The target is a NIPSNAP domain-containing protein from Micromonosporaceae, possibly a single domain of it. Its site combines a charged helical face, neighbouring loops and a strand that offers backbone hydrogen bonds. The binder is a 120-residue nanobody, numbered sequentially rather than by an antibody scheme. All structures and binding outcomes here came from computation, not experiment.

Target: MITCVVHYTIDPEQIAAFERFAREWMRLVAKHGGVHHGYFLPAEGASDKAEALFSFESLAAYERYRALFGHDPEFVAADRIRDESKCVVRYERTFMRPLLPAG

Starting nanobody: EVQLVESGGGLVQAGGSLRLSCAASGFIFSSLKLYWYRQAPGKEREWVAAISFSGVTDYADSVKGRFTISRDNSKNTVYLQMNSLKPEDTAVYYCNVEDGYDSDVMENYWGQGTQVTVSS

Predicted structure:
């Protein structure tokens, strides 16, 4: 299992659009074999930073999901939220090995 | 060094046509997601059209059927063909690219804009 961590720089004046984008993206990750751990929005400190975490069984599974970007109608529709608002200014993805609580 | 150079703006009569161009350099052009935005005086910037790296297009409702976005990867250029122009299309038009949409780091780059004026 591998976890993708997305570090967003967002436009604080477009937070409502970012939340709509995030809700659609969480659904799409789940639909295509991922487990989304949530979006984390500004509360204290910087007003323009957000985080999202989601996991796939492998990098190969992640790459199959990623291959849908720009092609799949639902991903294109979710991107329209970003396109119209420009709520996402920048992002950076890192891939991490999860260490989760004993269950 | 990355650069976006817009051209093709000008003055045109209502009902006329213009073709805007944006030449991109310093990018891997085939990997870019490309956009046109516009901003009229005193108004917020408005999304006009997008074209994905795979060629999928999308348009704002206000321009659908009149405007066509296209890309020529051999010339590193994105186009906006504007037909049936109306006075309400008067604005500064901006080229925008998302560099790294399909990579680990995505950043936005903007051109300086080209003026389109549609007279009645």
């Amino acid at each position: 299992m591998i976890t993708c961590v997305v570090h967003y720089t967002i436009d604080p004046e477009q937070i409502a659009a970012f939340e709509r984008f995030a809700r659609e993206w969480m659904r799409l990750v789940a639909k295509h074999g991922g487990v989304h751990h949530g979006y984390f929005l500004p509360a204290e400190g910087a007003s323009d930073k957000a985080e999202a975490l989601f996991s796939f069984e492998s990098l190969a599974a992640y790459e199959r999901y990623r291959a849908l970007f720009g092609h799949d109608p639902e991903f294109v529709a979710a991107d329209r939220i970003r396109d119209e608002s420009k709520c996402v200014v920048r992002y950076e993805r890192t891939f991490m090995r999860p260490l989760l609580p004993a269950g | 060094e990355v650069q976006l150079v817009e051209s093709g703006g000008g003055l045109v009569q209502a009902g006329g046509s213009l073709r805007l161009s944006c030449a991109a350099s310093g990018f891997i052009f085939s990997s870019l997601k490309l956009y046109w935005y516009r901003q009229a005086p005193g108004k917020e910037r408005e999304w006009v059209a997008a074209i994905s790296f795979s060629g999928v297009t999308d348009y704002a409702d206000s321009v659908k059927g009149r405007f066509t976005i296209s890309r020529d990867n051999s010339k590193n250029t994105v186009y906006l063909q504007m037909n049936s122009l109306k006075p309400e299309d008067t604005a500064v038009y901006y080229c925008n690219v998302e560099d790294g949409y399909d990579s680990d780091v995505m950043e936005n780059y903007w051109g300086q804009g080209t003026q389109v004026t549609v007279s009645s």

At the start, the nanobody's framework, CDR1 and CDR2 met the target's helical Arg80 and Asp83, while CDR3 ran along target residues 89–93 and contacted Lys86. Each trial was built on, and compared with, the best design so far. Changes always refer to nanobody residues.

Trial 1, Gly100→Glu/Asp104→Ser/Met106→Pro in CDR3, weakened predicted binding. Positions 104 and 106 lost their backbone pairing with the target's Arg93 and Tyr91, and the pose shifted. Proline has no backbone NH to donate, and Glu100 sat near the like-charged target Asp79; either may have contributed.

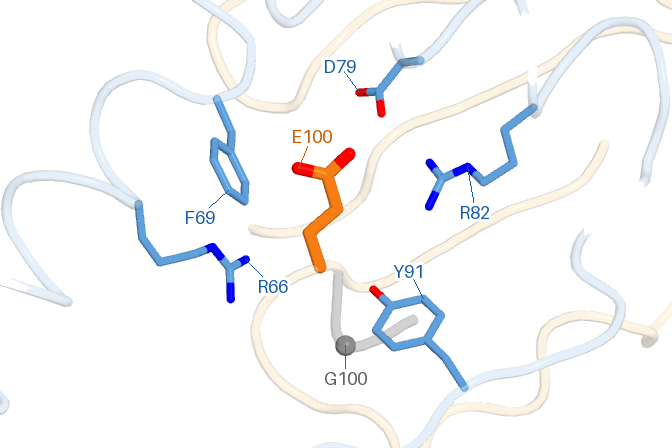
Gly100→Glu near target Asp79 and Tyr91, with the old binder laid onto the new pose (old side chain gray, new one orange, target residues blue). Only one of the repeated predictions is pictured each time, with dashes for its possible hydrogen bonds; the text follows the consensus of the predictions, so the two can differ.

Trial 2 made the CDR3 changes Ser103→Trp/Asp104→Gly/Met106→Ile, and predicted binding was weaker. Trp103 packed against the target's Leu59, Tyr62, Glu63 and Phe95, but positions 103 and 104 both lost backbone bonds to target Arg93. Ile106 kept methionine's contacts. The new packing apparently did not make up for looser strand pairing.

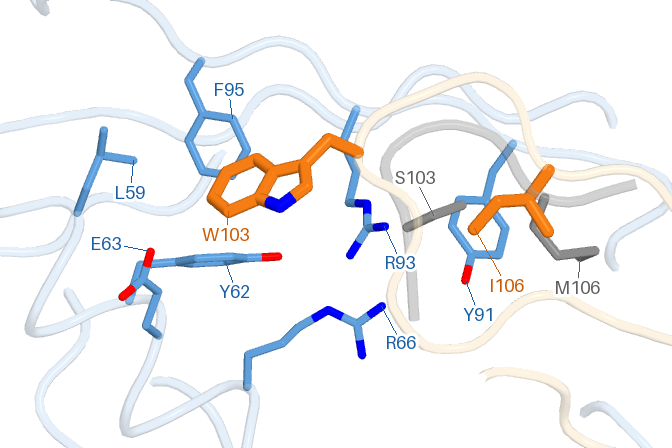
Met106→Ile and Ser103→Trp with target Tyr62, Tyr91, Arg93 and Phe95.

Trial 3, Tyr101→Phe/Asn108→Gln in CDR3, gave stronger predicted binding and was carried forward. Without its hydroxyl, residue 101 left target Asp79 for Phe69, a suitable aromatic partner, and its backbone bond moved from target Tyr91 to Arg66. The longer Gln108 still held target Lys86 and bonded to the backbone of Val88. Neither change was tested alone.

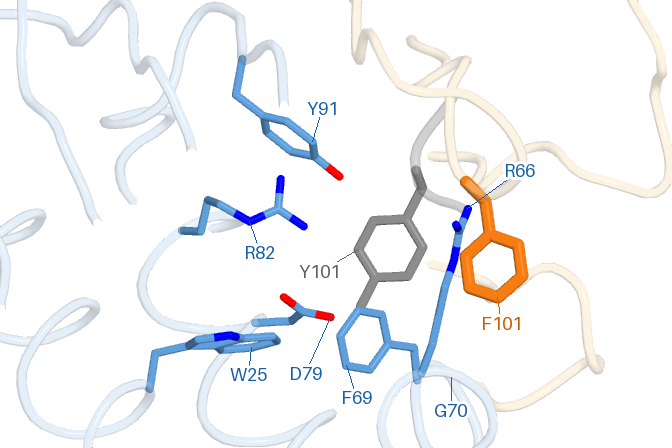
Tyr101→Phe among target Arg66, Phe69, Asp79 and Tyr91.

In trial 4, Asp58→Asn/Asp104→Asn/Gln108→His made predicted binding far weaker, and no reliable complex was modelled. Asp58 in CDR2 and Asp104 had formed salt bridges with target Arg80 and Arg93, while Gln108 had bonded to Lys86. The loss could not be assigned to one change.

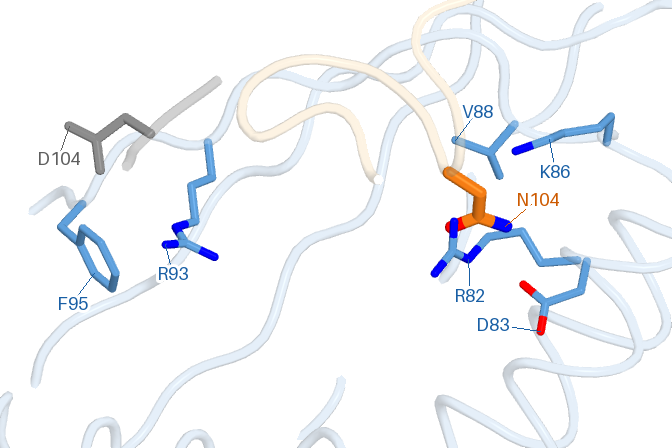
Asp104→Asn, overlaid on the earlier pose, with target Arg93 and Phe95.

Trial 5 combined Lys33→Thr/Tyr59→Glu/Asp104→Asn, and predicted binding again became far weaker, with the docking uncertain. Lys33 in CDR1 had paired with the target's Asp79 and Asp83, which short, neutral threonine could not do. Tyr59 had bonded to target Arg80 through its backbone. Asn104, shared with the previous trial, was also suspect.

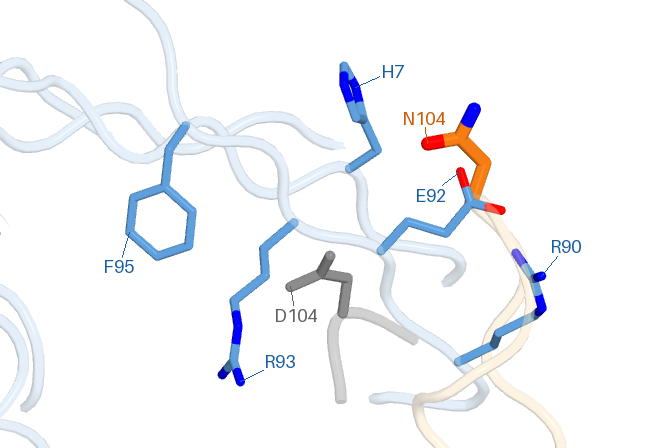
Asp104→Asn, overlaid on the earlier pose, near target Glu92 and Arg93.

With Tyr35→Leu/Asp104→Gly in trial 6, predicted binding grew stronger, giving a new best design so far. Leu35 in CDR1 packed on target Asp83 without tyrosine's hydrogen bond. Gly104 gave up the salt bridge to target Arg93 but kept the backbone pairing, and the nanobody's Phe53 gained contact with target Phe69. Both lost side-chain bonds were evidently dispensable here.

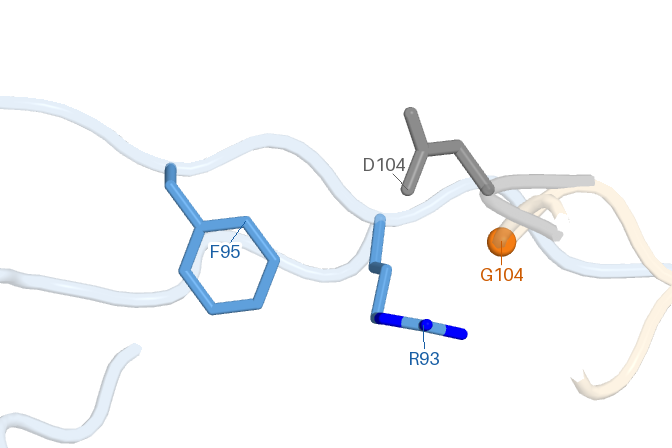
Asp104→Gly beside target Arg93 and Phe95.

Trial 7, Leu35→Pro/Glu98→Ile, left predicted binding far weaker and the binder without a dependable placement. Glu98 in CDR3 had formed salt bridges with target Arg82 and Lys86, which isoleucine cannot. Proline may also have distorted the strand that held Leu35 against target Asp83.

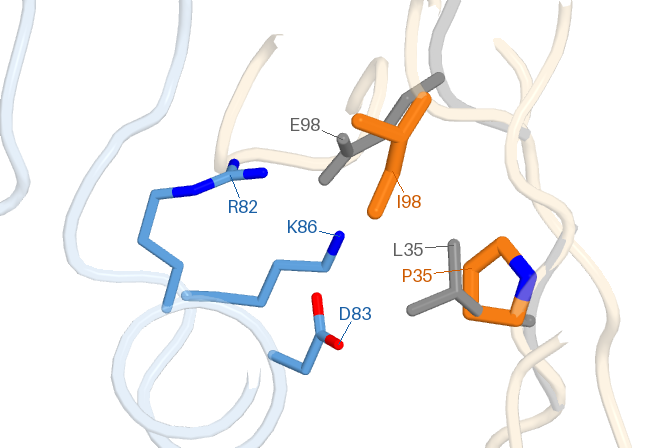
Glu98→Ile and Leu35→Pro, overlaid on the earlier pose, with target Arg82, Asp83 and Lys86.

Trial 8 introduced Leu35→Val/Asp58→Tyr. Predicted binding was much weaker, and no convincing arrangement emerged. Valine may have been too short to pack on target Asp83, or tyrosine too bulky where Asp58 had met target Arg80.

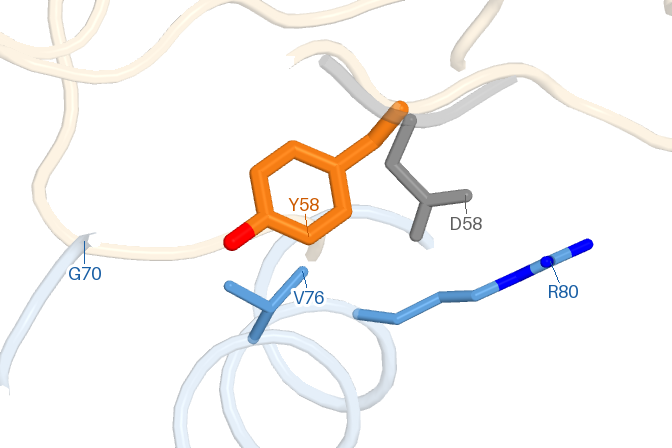
Asp58→Tyr, overlaid on the earlier pose, near target Val76 and Arg80.

Trial 9, Phe53→Leu/Ser54→Asp in CDR2, left predicted binding about the same and was not kept. Leu53 lost phenylalanine's packing on target Phe69 and Gly70, while residue 54 traded a bond to the Gly70 backbone for one to His71. This loop seemed to tolerate some rearrangement.

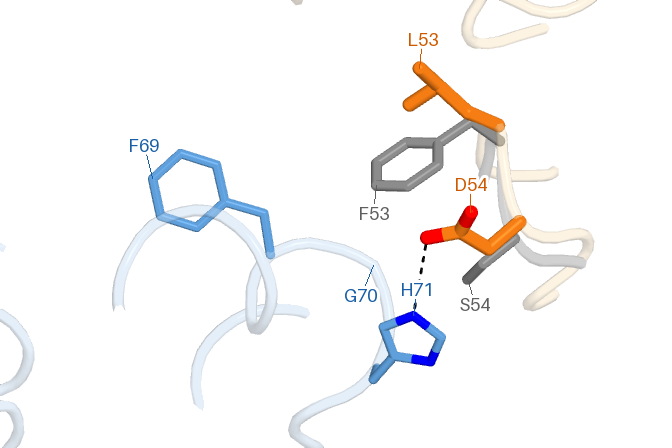
Ser54→Asp and Phe53→Leu at target Phe69, Gly70 and His71.

For trial 10, Phe53→Val/Val56→Asn in CDR2, predicted binding was far weaker and the modelled complex unreliable. Val56 had packed on target Gly70 and Val76, a nonpolar patch less suited to an amide. Since Phe53's packing had just proved expendable, Asn56 was a plausible cause, though it was not isolated.

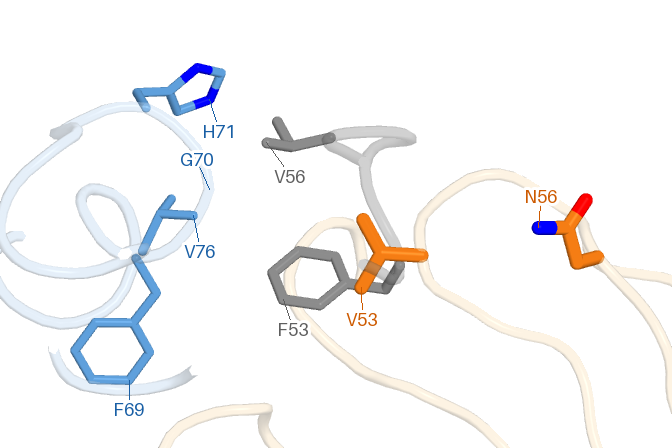
Phe53→Val and Val56→Asn with target Phe69, Gly70 and Val76.

Trial 11 tested Gly104→Ser/Met106→Ile and returned weaker predicted binding. Backbone pairing with target Arg93 and Tyr91 survived, but branched Ile106 lacked methionine's packing on Arg90. The nanobody's Phe53 and Phe101 also left target Phe69, and its Glu98 lost the bridge to Lys86, suggesting that small changes along the strand affected the wider fit.

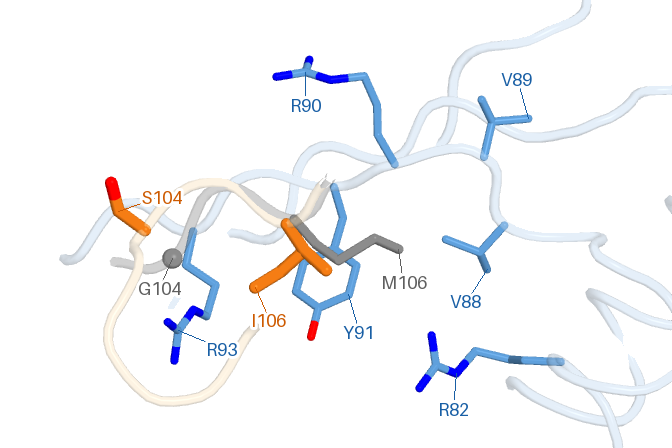
Met106→Ile and Gly104→Ser along target Arg90, Tyr91 and Arg93.

Trial 12, Ser52→Tyr/Phe101→Tyr/Gln108→Asn, strengthened predicted binding and became the best design so far. Ser52 in CDR2 had contacted only target Gly70, whereas tyrosine spanned Gly70, Val76 and Asp79 and hydrogen-bonded to the aspartate. Tyr101 regained its bond to target Asp79 while packing on Phe69, and Asn108 held Lys86 and the Val89 backbone. Because these last two changes reversed trial 3, Tyr52 was the likeliest source of the gain.

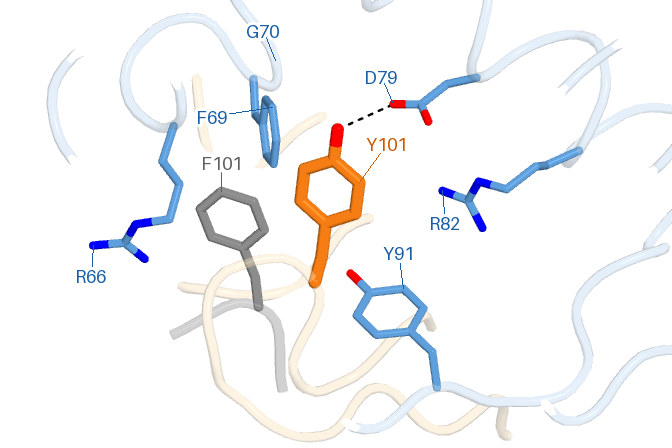
Phe101→Tyr among target Phe69, Asp79 and Tyr91.

In trial 13, Asn96→Tyr/Gly100→Phe/Asn108→Ile in CDR3 produced far weaker predicted binding. Both asparagines had hydrogen-bonded to target Lys86; Tyr96 made no lasting contact and Ile108 only packed on Val89. Phe100 added a backbone bond to target Arg93, but the nanobody's Glu98 lost Lys86 and its Tyr101 lost Asp79. Several polar anchors had thus gone together.

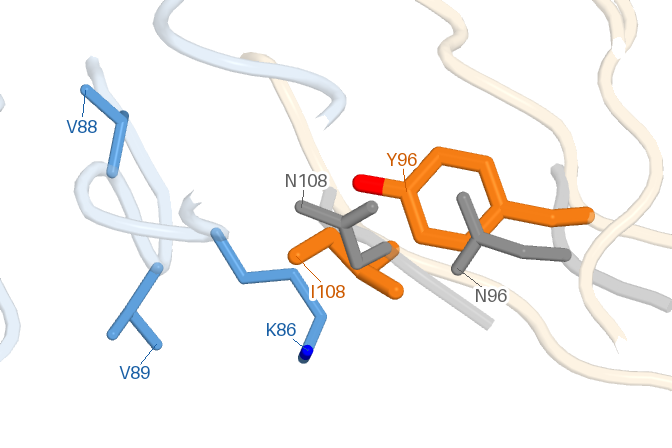
Asn108→Ile and Asn96→Tyr near target Lys86, Val88 and Val89.

Trial 14, Val105→Tyr/Asn108→Tyr in CDR3, made little difference to predicted binding and was set aside. Tyr105 packed on target Glu92 as valine had. Tyr108 lay against target Lys86 and Val89, perhaps compensating for the bonds to Lys86 lost from nanobody positions 96, 98 and 108.

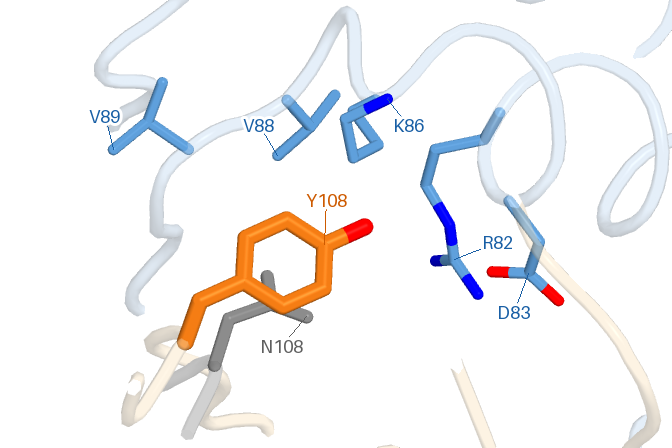
Asn108→Tyr beside target Lys86 and Val89.

After Ser54→Gly/Asp102→Glu in trial 15, predicted binding was essentially unchanged, and the earlier design stayed. Gly54 lost serine's bond to target Gly70 and only grazed His71. Residue 102 in CDR3 switched its backbone bond from target Arg66 to Arg93, keeping its negative charge near these arginines.

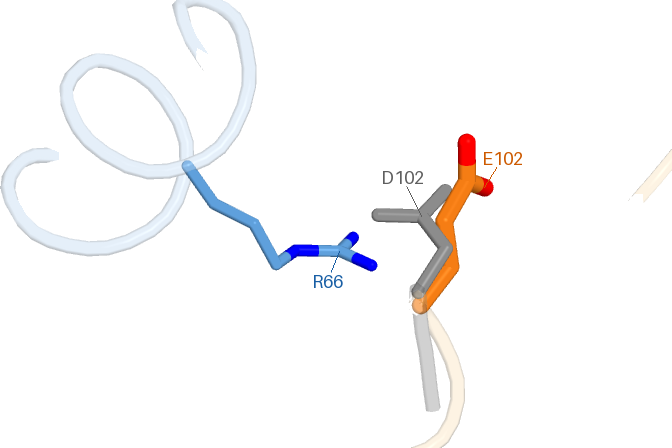
Asp102→Glu near target Arg66.

Trial 16, Leu35→Phe/Asp58→Thr/Glu107→Asp, held predicted binding about level and was not adopted. Phe35 still packed on target Asp83, and the shorter Asp107 in CDR3 kept the salt bridge to Arg90. Thr58 lost the bridge to target Arg80, so lost charge at 58 alone was unlikely to explain trials 4 and 8.

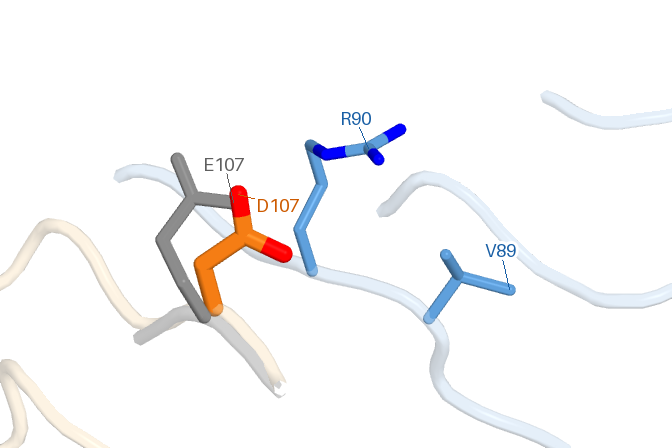
Glu107→Asp with target Val89 and Arg90.

Trial 17 brought Asp102→Thr/Asn108→Gly, and predicted binding weakened. Thr102 lost the backbone bond to target Arg66, and Gly108 lost its bonds to Lys86 and Val89. The nanobody's Asn96 and Glu98 also released Lys86, as in trial 14, but here there was no ring at 108 to pack against it, which may explain the difference.

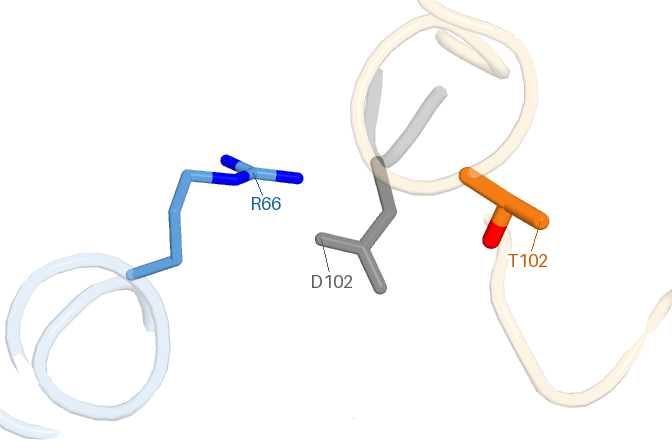
Asp102→Thr near target Arg66.

Trial 18, Lys33→His/Gly104→Tyr, gave far weaker predicted binding and no trustworthy pose. Histidine, shorter and mostly neutral, was a poor substitute for the lysine bridging target Asp79 and Asp83. Tyrosine may also have crowded the backbone pairing with target Arg93.

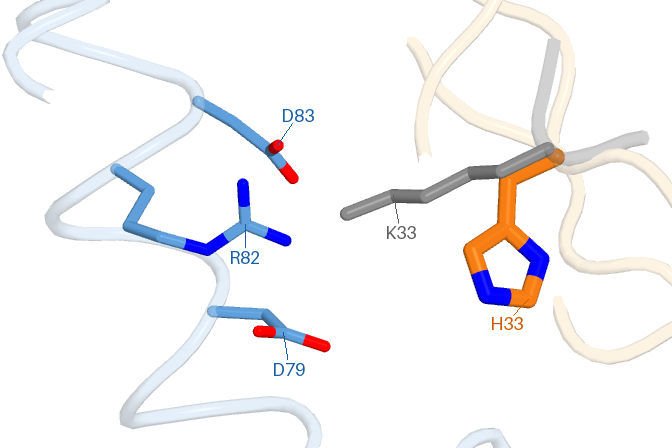
Lys33→His, overlaid on the earlier pose, with target Asp79, Arg82 and Asp83.

The best design overall came from trial 12. It differed from the start by Tyr35→Leu/Ser52→Tyr/Asp104→Gly, with far stronger predicted binding and a confidently modelled interface.

Final nanobody: EVQLVESGGGLVQAGGSLRLSCAASGFIFSSLKLLWYRQAPGKEREWVAAIYFSGVTDYADSVKGRFTISRDNSKNTVYLQMNSLKPEDTAVYYCNVEDGYDSGVMENYWGQGTQVTVSS

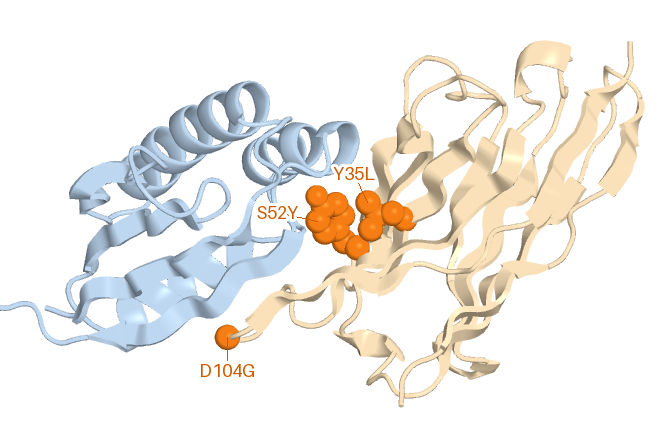
The final complex, with the target pale blue, the binder pale orange and side chains that differ from the start as orange spheres.

The predictions favor a binder that matches the target's helical charges and pairs with its strand, although every trial combined changes, so single-position preferences remain inferences. On the helix, they favor Lys33 facing target Asp79 and Asp83, Glu98 facing Arg82 and Lys86, and tyrosines at 52 and 101 around Asp79. Leucine or phenylalanine at 35 covered target Asp83, alongside the unvaried framework residues Tyr37 and Trp47. Along the strand, they favor Gly104 and Met106 pairing with target Arg93 and Tyr91, and an acid at 107 for Arg90. Target Lys86 was best served by Asn96 together with an amide or a packing tyrosine at 108.

Nanobody positions 54 and 105 appeared more forgiving. The predictions argue against proline at 35 or 106, replacing Lys33 or Glu98, asparagine at 56 or 104, tyrosine at 58 or 104, and leaving target Lys86 with neither polar partners nor compensating packing.